# Substitutions in a minibinder against a ketosteroid isomerase-related protein

The target was a ketosteroid isomerase-related protein from Actinomycetes.

Target sequence: MNRPDRVRALRISLGAATVASAAARLYPVAVRTVVRHNFRLFMAGDADALLRTFADDATLVLDGTHSWSGHHRGKAAIRAFLQRFLDENIRGDLHEVFVAGPPWRTRTAARFTDAAIDASGRIVYENHAMIVGRIRWGKIVHQQVFEDTQRVARFDEYLRRVSSESGTEDPGAQ

Starting binder sequence: MITPRFRELAEALAESPEVRRLAHEARALLIRHFGIDPFAGSGDVSDEPDGPIPPEALHNIVVAMARVALERRRQ

Modelled complex:
């Protein structure tokens, strides 16, 4: 038995454990920072910045029986959803972001609040959501939005009423 | 040789004081235990606990830490 070899092996093992502990502390902070960065860009109108985070075959899911509900699969479908979100003039804030698991199997949960304001400054939609995600190697592979679906359905009803009242050939005639 | 996407993310990460602090802690541990300075070749870098992090240095930290994490998982 060679004592210097045992001491060196122990030092390497302890060093590896220490660095791994540092990695475990840094990774969730980095993920939260990137999540907030991408959300900020999205709220500034850059849907492509957020879209780049999604895997090519990612799925975005919203439950309920409303115009947003269903499984949005792939970048084209997710892009259409993100652009619709922006087009409906919905503004939102990201609050707590929770991250667990390693880079190849990361779980996220983010609390999100949003609202839509009409031309007169009146709030016509507001909601609270948890956005639950799965990340593999820096790409979102699945994301599900849990929110008050009754509020979404009321917003759909509002949008249908406004569209019916104004018509497509009569925008801004009062 | 980092990708444009990683450079974008590294720049966003470098704006966070918490990320900078934890990255400098990782640097110190990599030097202490493995003799590897991920900031090598980055010119005159500060030793301040939350000093600037070049994108290349952050890449090197991430690669080194991922290798160590995978090695521990095999055990």
């Amino acid at each position: 038995m060679n004592r210097p070899d045992r001491v060196r092996a122990l030092r390497i093992s302890l060093g590896a454990a220490t660095v791994a502990s540092a990695a475990a502390r840094l990774y969730p902070v980095a993920v939260r920072t990137v999540v907030r960065h991408n959300f900020r860009l999205f709220m500034a109108g850059d849907a492509d910045a957020l879209l780049r985070t999604f895997a090519d075959d990612a799925t975005l899911v919203l439950d309920g029986t409303h115009s947003w509900s269903g499984h949005h699969r792939g970048k084209a479908a997710i892009r259409a959803f993100l652009q619709r979100f922006l087009d409906e003039n919905i503004r939102g804030d990201l609050h707590e972001v929770f991250v667990a698991g390693p880079p190849w199997r990361t779980r996220t949960a983010a609390r999100f609040t949003d609202a839509a304001i009409d031309a007169s400054g009146r709030i016509v939609y507001e909601n609270h959501a948890m956005i639950v995600g799965r990340i593999r190697w820096g790409k979102i592979v699945h994301q599900q939005v849990f929110e008050d679906t009754q509020r979404v359905a009321r917003f759909d009803e509002y949008l249908r009423r406004v569209s019916s009242e104004s018509g497509t050939e009569d925008p801004g005639a009062q | 040789m980092i990708t444009p996407r990683f450079r974008e993310l590294a720049e966003a990460l470098a704006e966070s004081p918490e990320v900078r602090r934890l990255a400098h802690e990782a640097r110190a541990l990599l030097i202490r235990h493995f003799g590897i300075d991920p900031f090598a070749g980055s010119g005159d870098v500060s030793d301040e606990p939350d000093g600037p992090i070049p994108p290349e240095a952050l890449h090197n930290i991430v690669v080194a830490m991922a290798r160590v994490a995978l090695e521990r998982r095999r055990q």

All structures and outcomes described here were predicted computationally, and none was verified by experiment.

## 1. A12I/L30A

The A12I/L30A variant scored far below its parent, the starting design. In binder helix 1, position 12 rested against target H37 as either alanine or isoleucine. In helix 2, L30 had packed against target V19, and alanine gave up that contact. Lost hydrophobic packing was the likelier cause, although this variant alone could not separate the substitutions.

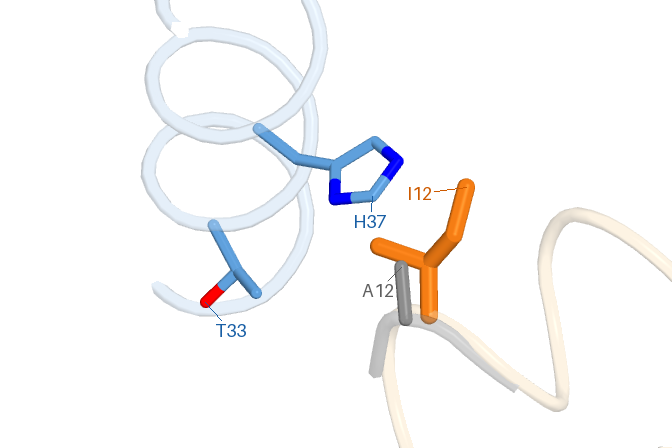
A12I beside target T33 and H37, with the old side chain in gray, the new one in orange and target residues in blue. The close-ups each come from a single predicted structure, whose polar contacts are dashed; the text counts only contacts that most of the models share.

## 2. L30Y/L70Y

With L30Y/L70Y, predicted affinity fell sharply. In the parent, binder L30 met target V19, whereas L70 in helix 3 had no consistent partner on the target. The variant could not be placed reliably, so the contacts of the tyrosines were unknown. A bulky ring may have fitted poorly against V19, or Y70 may have disturbed the binder's own fold.

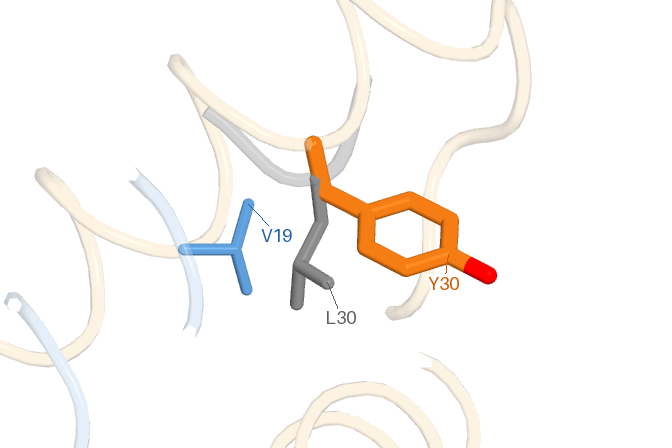
L30Y shown with target V19.

## 3. V68S

V68S, in helix 3, was expected to give a much weaker binder than the parent. The valine had lain against target A16, and no dependable binding geometry emerged with serine. Because alanine offers only a methyl group, a small polar side chain probably made a poor substitute for the nonpolar valine.

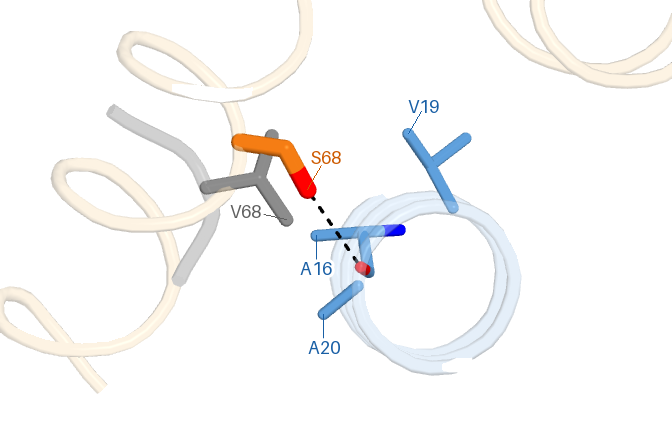
V68S with target A16, V19 and A20.

## 4. L30M

The single substitution L30M underperformed the parent in silico by a wide margin. Leucine had packed against target V19, but with methionine the binder's position became uncertain. Since methionine is also hydrophobic and similar in size, the site appeared to depend on the branched shape of leucine as well as its nonpolar character.

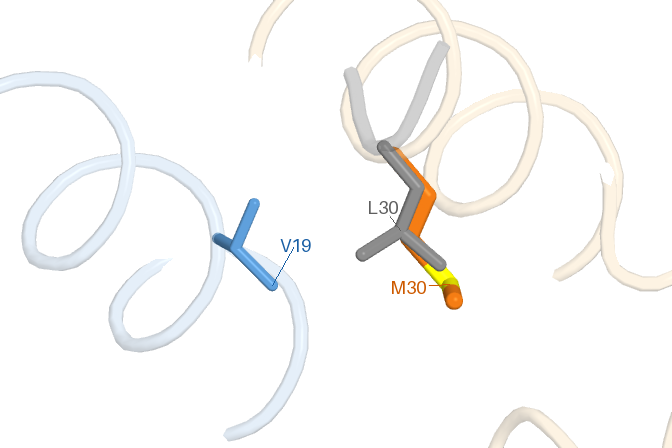
L30M next to target V19.

## 5. L13F/L30F

L13F/L30F was predicted to destabilize the complex severely, and the starting design remained the parent. Binder L13 in helix 1 had nestled against target A30, T33 and V34, and binder L30 against target V19. The variant yielded no trustworthy arrangement of the two chains. Rigid aromatic rings may have been too large for these sites, though either substitution could have been responsible.

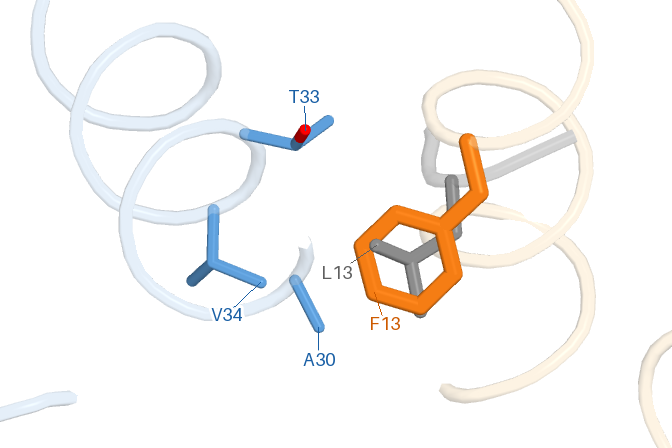
L13F with target A30, T33 and V34.

## 6. A12I

On its own, A12I raised predicted affinity, and this variant became the parent. Alanine had reached only target H37, while isoleucine kept that contact and extended to target V34. The larger branched side chain plausibly covered nonpolar surface that alanine left open. This result also pointed to L30A as the damaging substitution in variant 1.

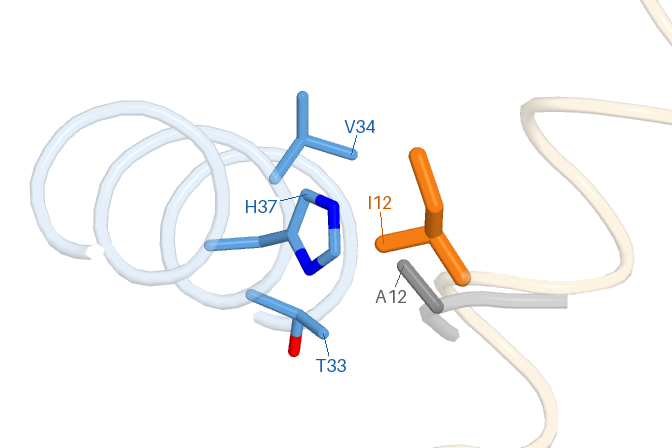
A12I alongside target T33, V34 and H37.

## 7. I12V/Q75H

I12V/Q75H scored below the new parent and was not retained. Valine at binder position 12 still met target H37 but no longer reached V34. At the binder's C-terminus, H75 touched target I12, where glutamine had made no lasting contact. Elsewhere, the salt bridge from binder E8 to target R52 disappeared. The losses seemed to outweigh the added contact, but the share of each substitution was unresolved.

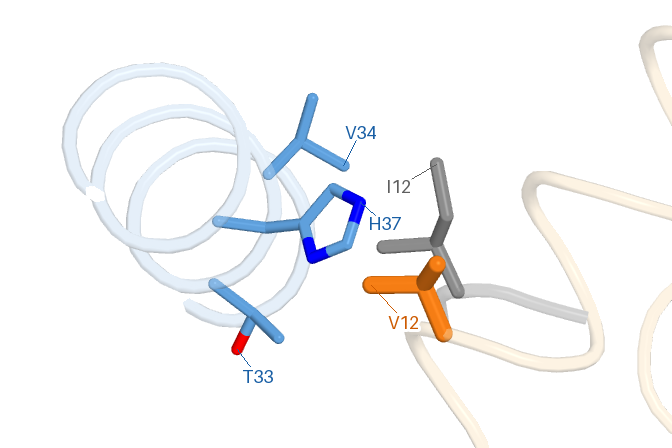
I12V with target T33, V34 and H37.

## 8. R5E/A69I

R5E/A69I outperformed the parent in silico, and both substitutions were carried forward. Binder R5 in helix 1 had placed a positive charge near target K139, and glutamate removed that pairing without forming a persistent contact. In helix 3, I69 reached target A20, which alanine had not engaged, while binder L9 lost its contact with target V34. Reduced repulsion, added hydrophobic packing or both could have explained the gain.

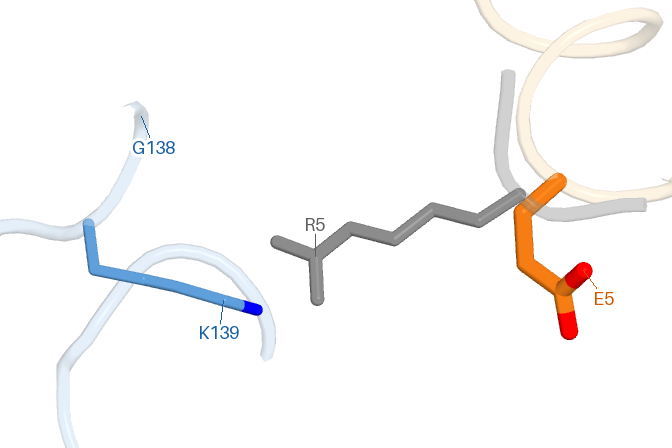
R5E shown with target G138 and K139.

## 9. F6A

F6A left predicted affinity essentially unchanged, so the parent was kept. Neither phenylalanine nor alanine at this helix 1 position engaged the target consistently, which probably explained why the ring was dispensable. Binder R72 also lost its contact with target A17, at no evident cost.

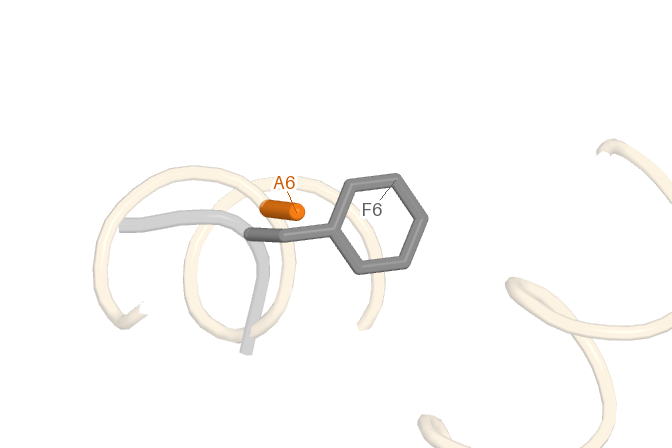
F6A, with no target residue near enough to be drawn.

## 10. E15K/R72K

E15K/R72K scored about level with the parent and was not adopted. Binder E15 in helix 1 had only grazed target R40, and lysine there found no regular partner. In helix 3, R72 had lain against target A16 and A17, whereas K72 kept only A16. Neither the glancing contact with R40 nor the packing against A17 appeared to contribute much.

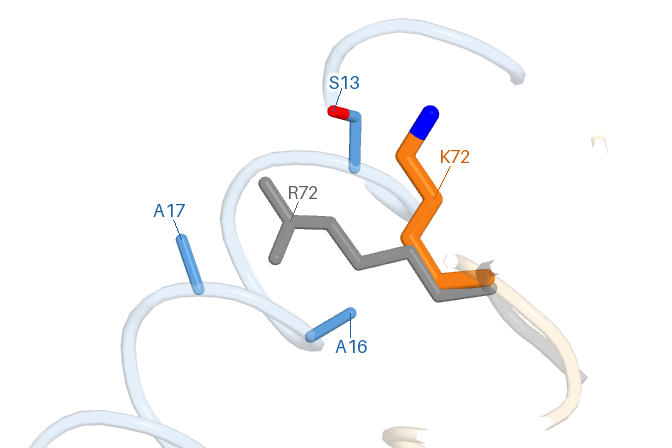
R72K with target S13, A16 and A17.

## 11. I12M/E18T

Predicted affinity fell steeply with I12M/E18T. Binder I12 touched only target H37 in this parent's model, and methionine spread across T33, V34 and H37. In helix 2, threonine preserved the packing of binder E18 against target V29 but lost its salt bridge to target R32. Losing that charge pair was a plausible cause, although flexible methionine may have carried its own cost despite its wider reach.

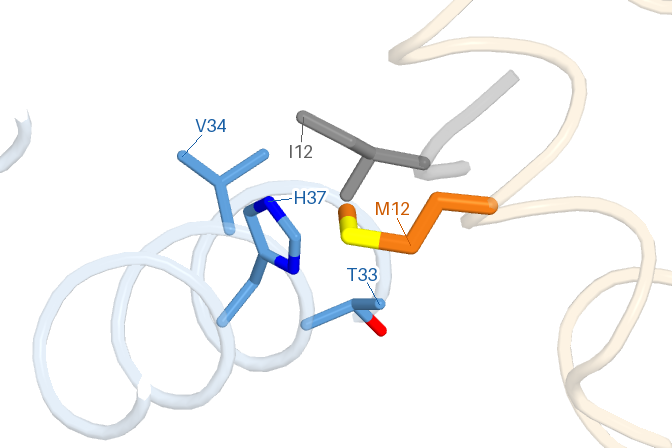
I12M beside target T33, V34 and H37.

## 12. E5R/F6A

E5R/F6A was expected to bind about as well as the parent, which stayed in place. Arginine again brought positive charge near target K139, binder L9 regained target V34, and position 6 remained unengaged. Since F6A alone had been neutral, the charge at position 5 seemed to matter little. By inference, A69I was the likelier source of the gain in variant 8.

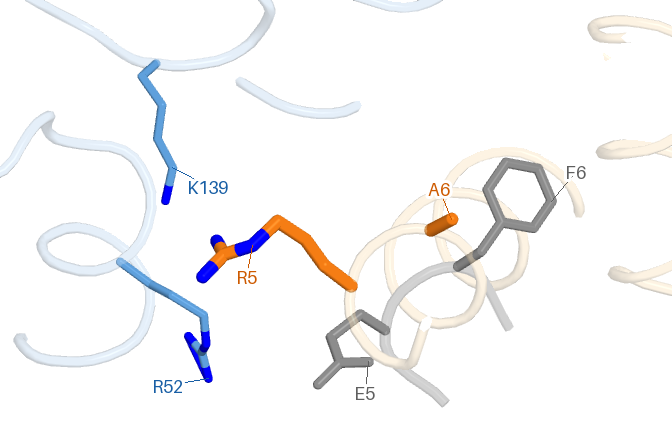
E5R/F6A with target R52 and K139.

## 13. M65A

M65A was predicted to destabilize the complex greatly. From helix 3, methionine had packed against target V19 and A23, which alanine only brushed. Shortening the side chain probably left a gap over this hydrophobic patch, where small target residues require the binder to supply the reach.

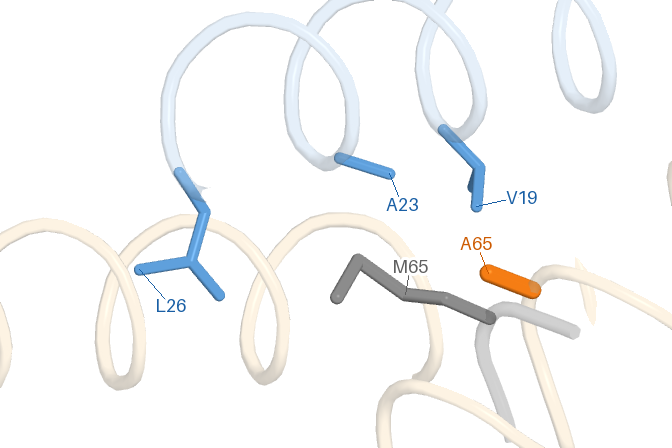
M65A with target V19, A23 and L26.

## 14. I61L/R72A

I61L/R72A, both in helix 3, scored above the parent and replaced it. Position 61 made no sustained target contact with either side chain. Binder R72 had rested on target A16 and A17, while alanine only skimmed target I12 and A16, and binder V68 also lost its contact with A16. These contacts did not explain the gain. Leucine and alanine both favor helices, so a more stable helix 3 was one possibility.

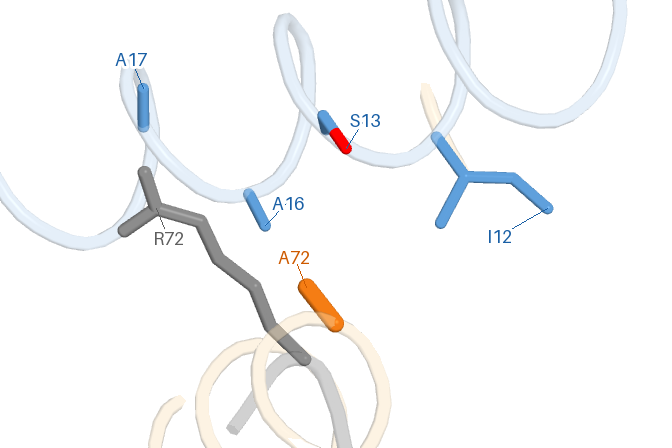
R72A with target I12, S13, A16 and A17.

## 15. A26P

A26P underperformed the new parent in silico. Alanine in helix 2 had lightly touched target A22, and proline packed against it more fully. Binder E25 gained contact with target A22 and binder L29 with target V19, but L13 lost target V34 and L22 lost target R25. Proline cannot donate a backbone hydrogen bond, so it may have distorted the helix and shifted the interface.

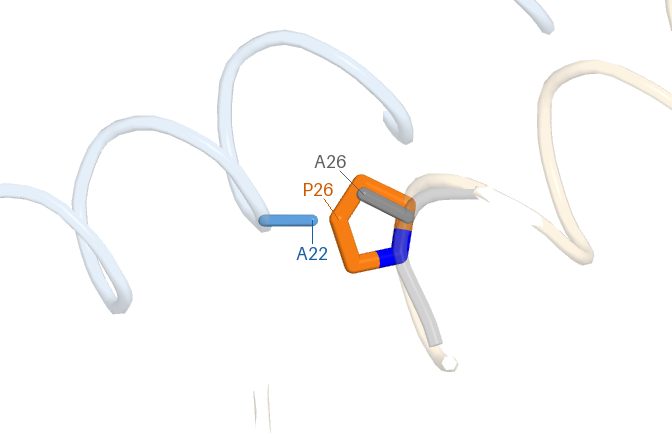
A26P next to target A22.

## 16. I12H/A26F

I12H/A26F was expected to be a far weaker binder than the parent. Binder I12 had covered target V34 and H37, and A26 had just reached target A22. The variant's placement was too uncertain to assign new contacts. Histidine may have been too polar for the first site, or phenylalanine too bulky for the second.

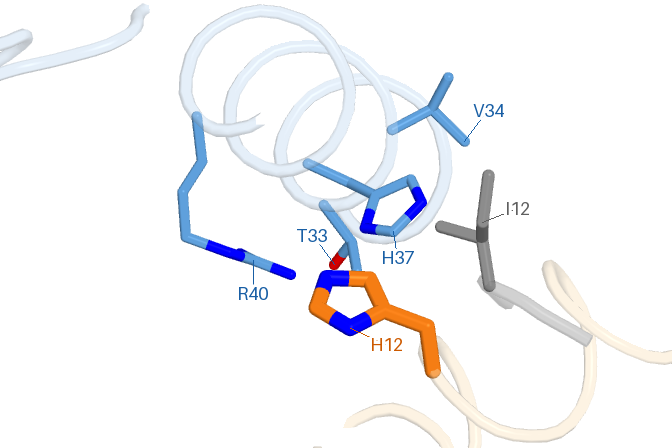
I12H with target T33, V34, H37 and R40.

## 17. E18F/H33Y

E18F/H33Y, both in helix 2, scored far below the parent. Phenylalanine abolished the salt bridge to target R32 and kept only marginal contact with target V29. Tyrosine retained the contact of binder H33 with target G15 and added target L14. As in variant 11, a large decline accompanied the loss of E18, suggesting that its charge mattered, although it was never substituted alone.

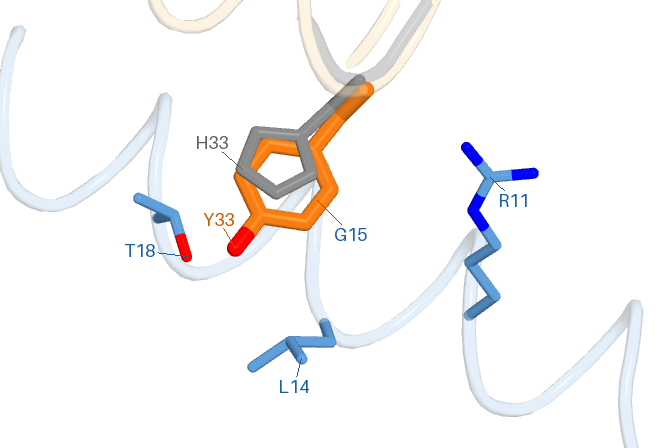
H33Y with target R11, L14, G15 and T18.

## The resulting design and the preferences of the target

The best design overall was variant 14, which carried R5E/A12I/I61L/A69I/R72A relative to the start. It scored far above the starting design, and its interface was predicted with confidence.

Final binder sequence: MITPEFRELAEILAESPEVRRLAHEARALLIRHFGIDPFAGSGDVSDEPDGPIPPEALHNLVVAMARVILEARRQ

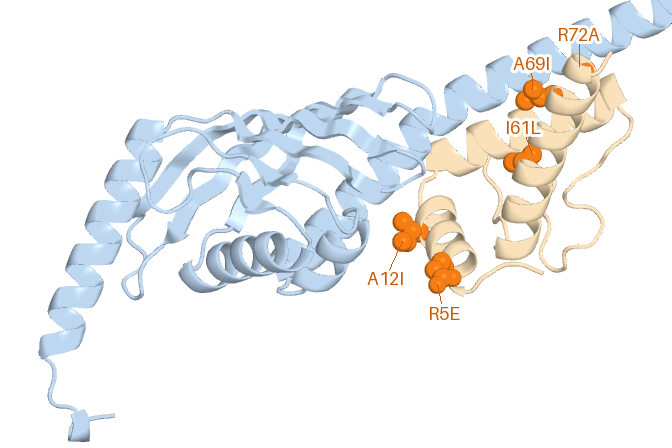
The whole final complex, with the target in pale blue, the binder in pale orange and side chains that differ from the start as orange spheres.

The predictions favored a binder that covered a helical, largely nonpolar stretch of the target with well-fitted hydrophobic side chains. Single substitutions gave the clearest support to binder L30 against target V19, M65 against V19 and A23, I12 against V34 and H37, and nonpolar V68, which lay against V19 in the final complex. Support was less direct for binder I69 against target A20 and L13 against A30, T33 and V34. Binder L22, L29, H33 and F34 completed the packing but were not tested individually.

Acidic side chains complemented the target's arginines, with binder E8 pairing with R52, E18 with R32 and E25 with R25. Of these, the case for keeping E18 was strongest. Binder positions 5, 6, 15 and 72 tolerated the substitutions tried.

The predictions disfavored replacing L30, even with methionine, as well as truncating M65, putting serine at position 68 and introducing proline at position 26. Every variant that placed a new aromatic side chain at position 12, 13, 18, 26, 30 or 33 also scored far lower, although each carried two substitutions. Overall, they favored aliphatic side chains of matching size and shape on intact helices, with the salt bridges preserved.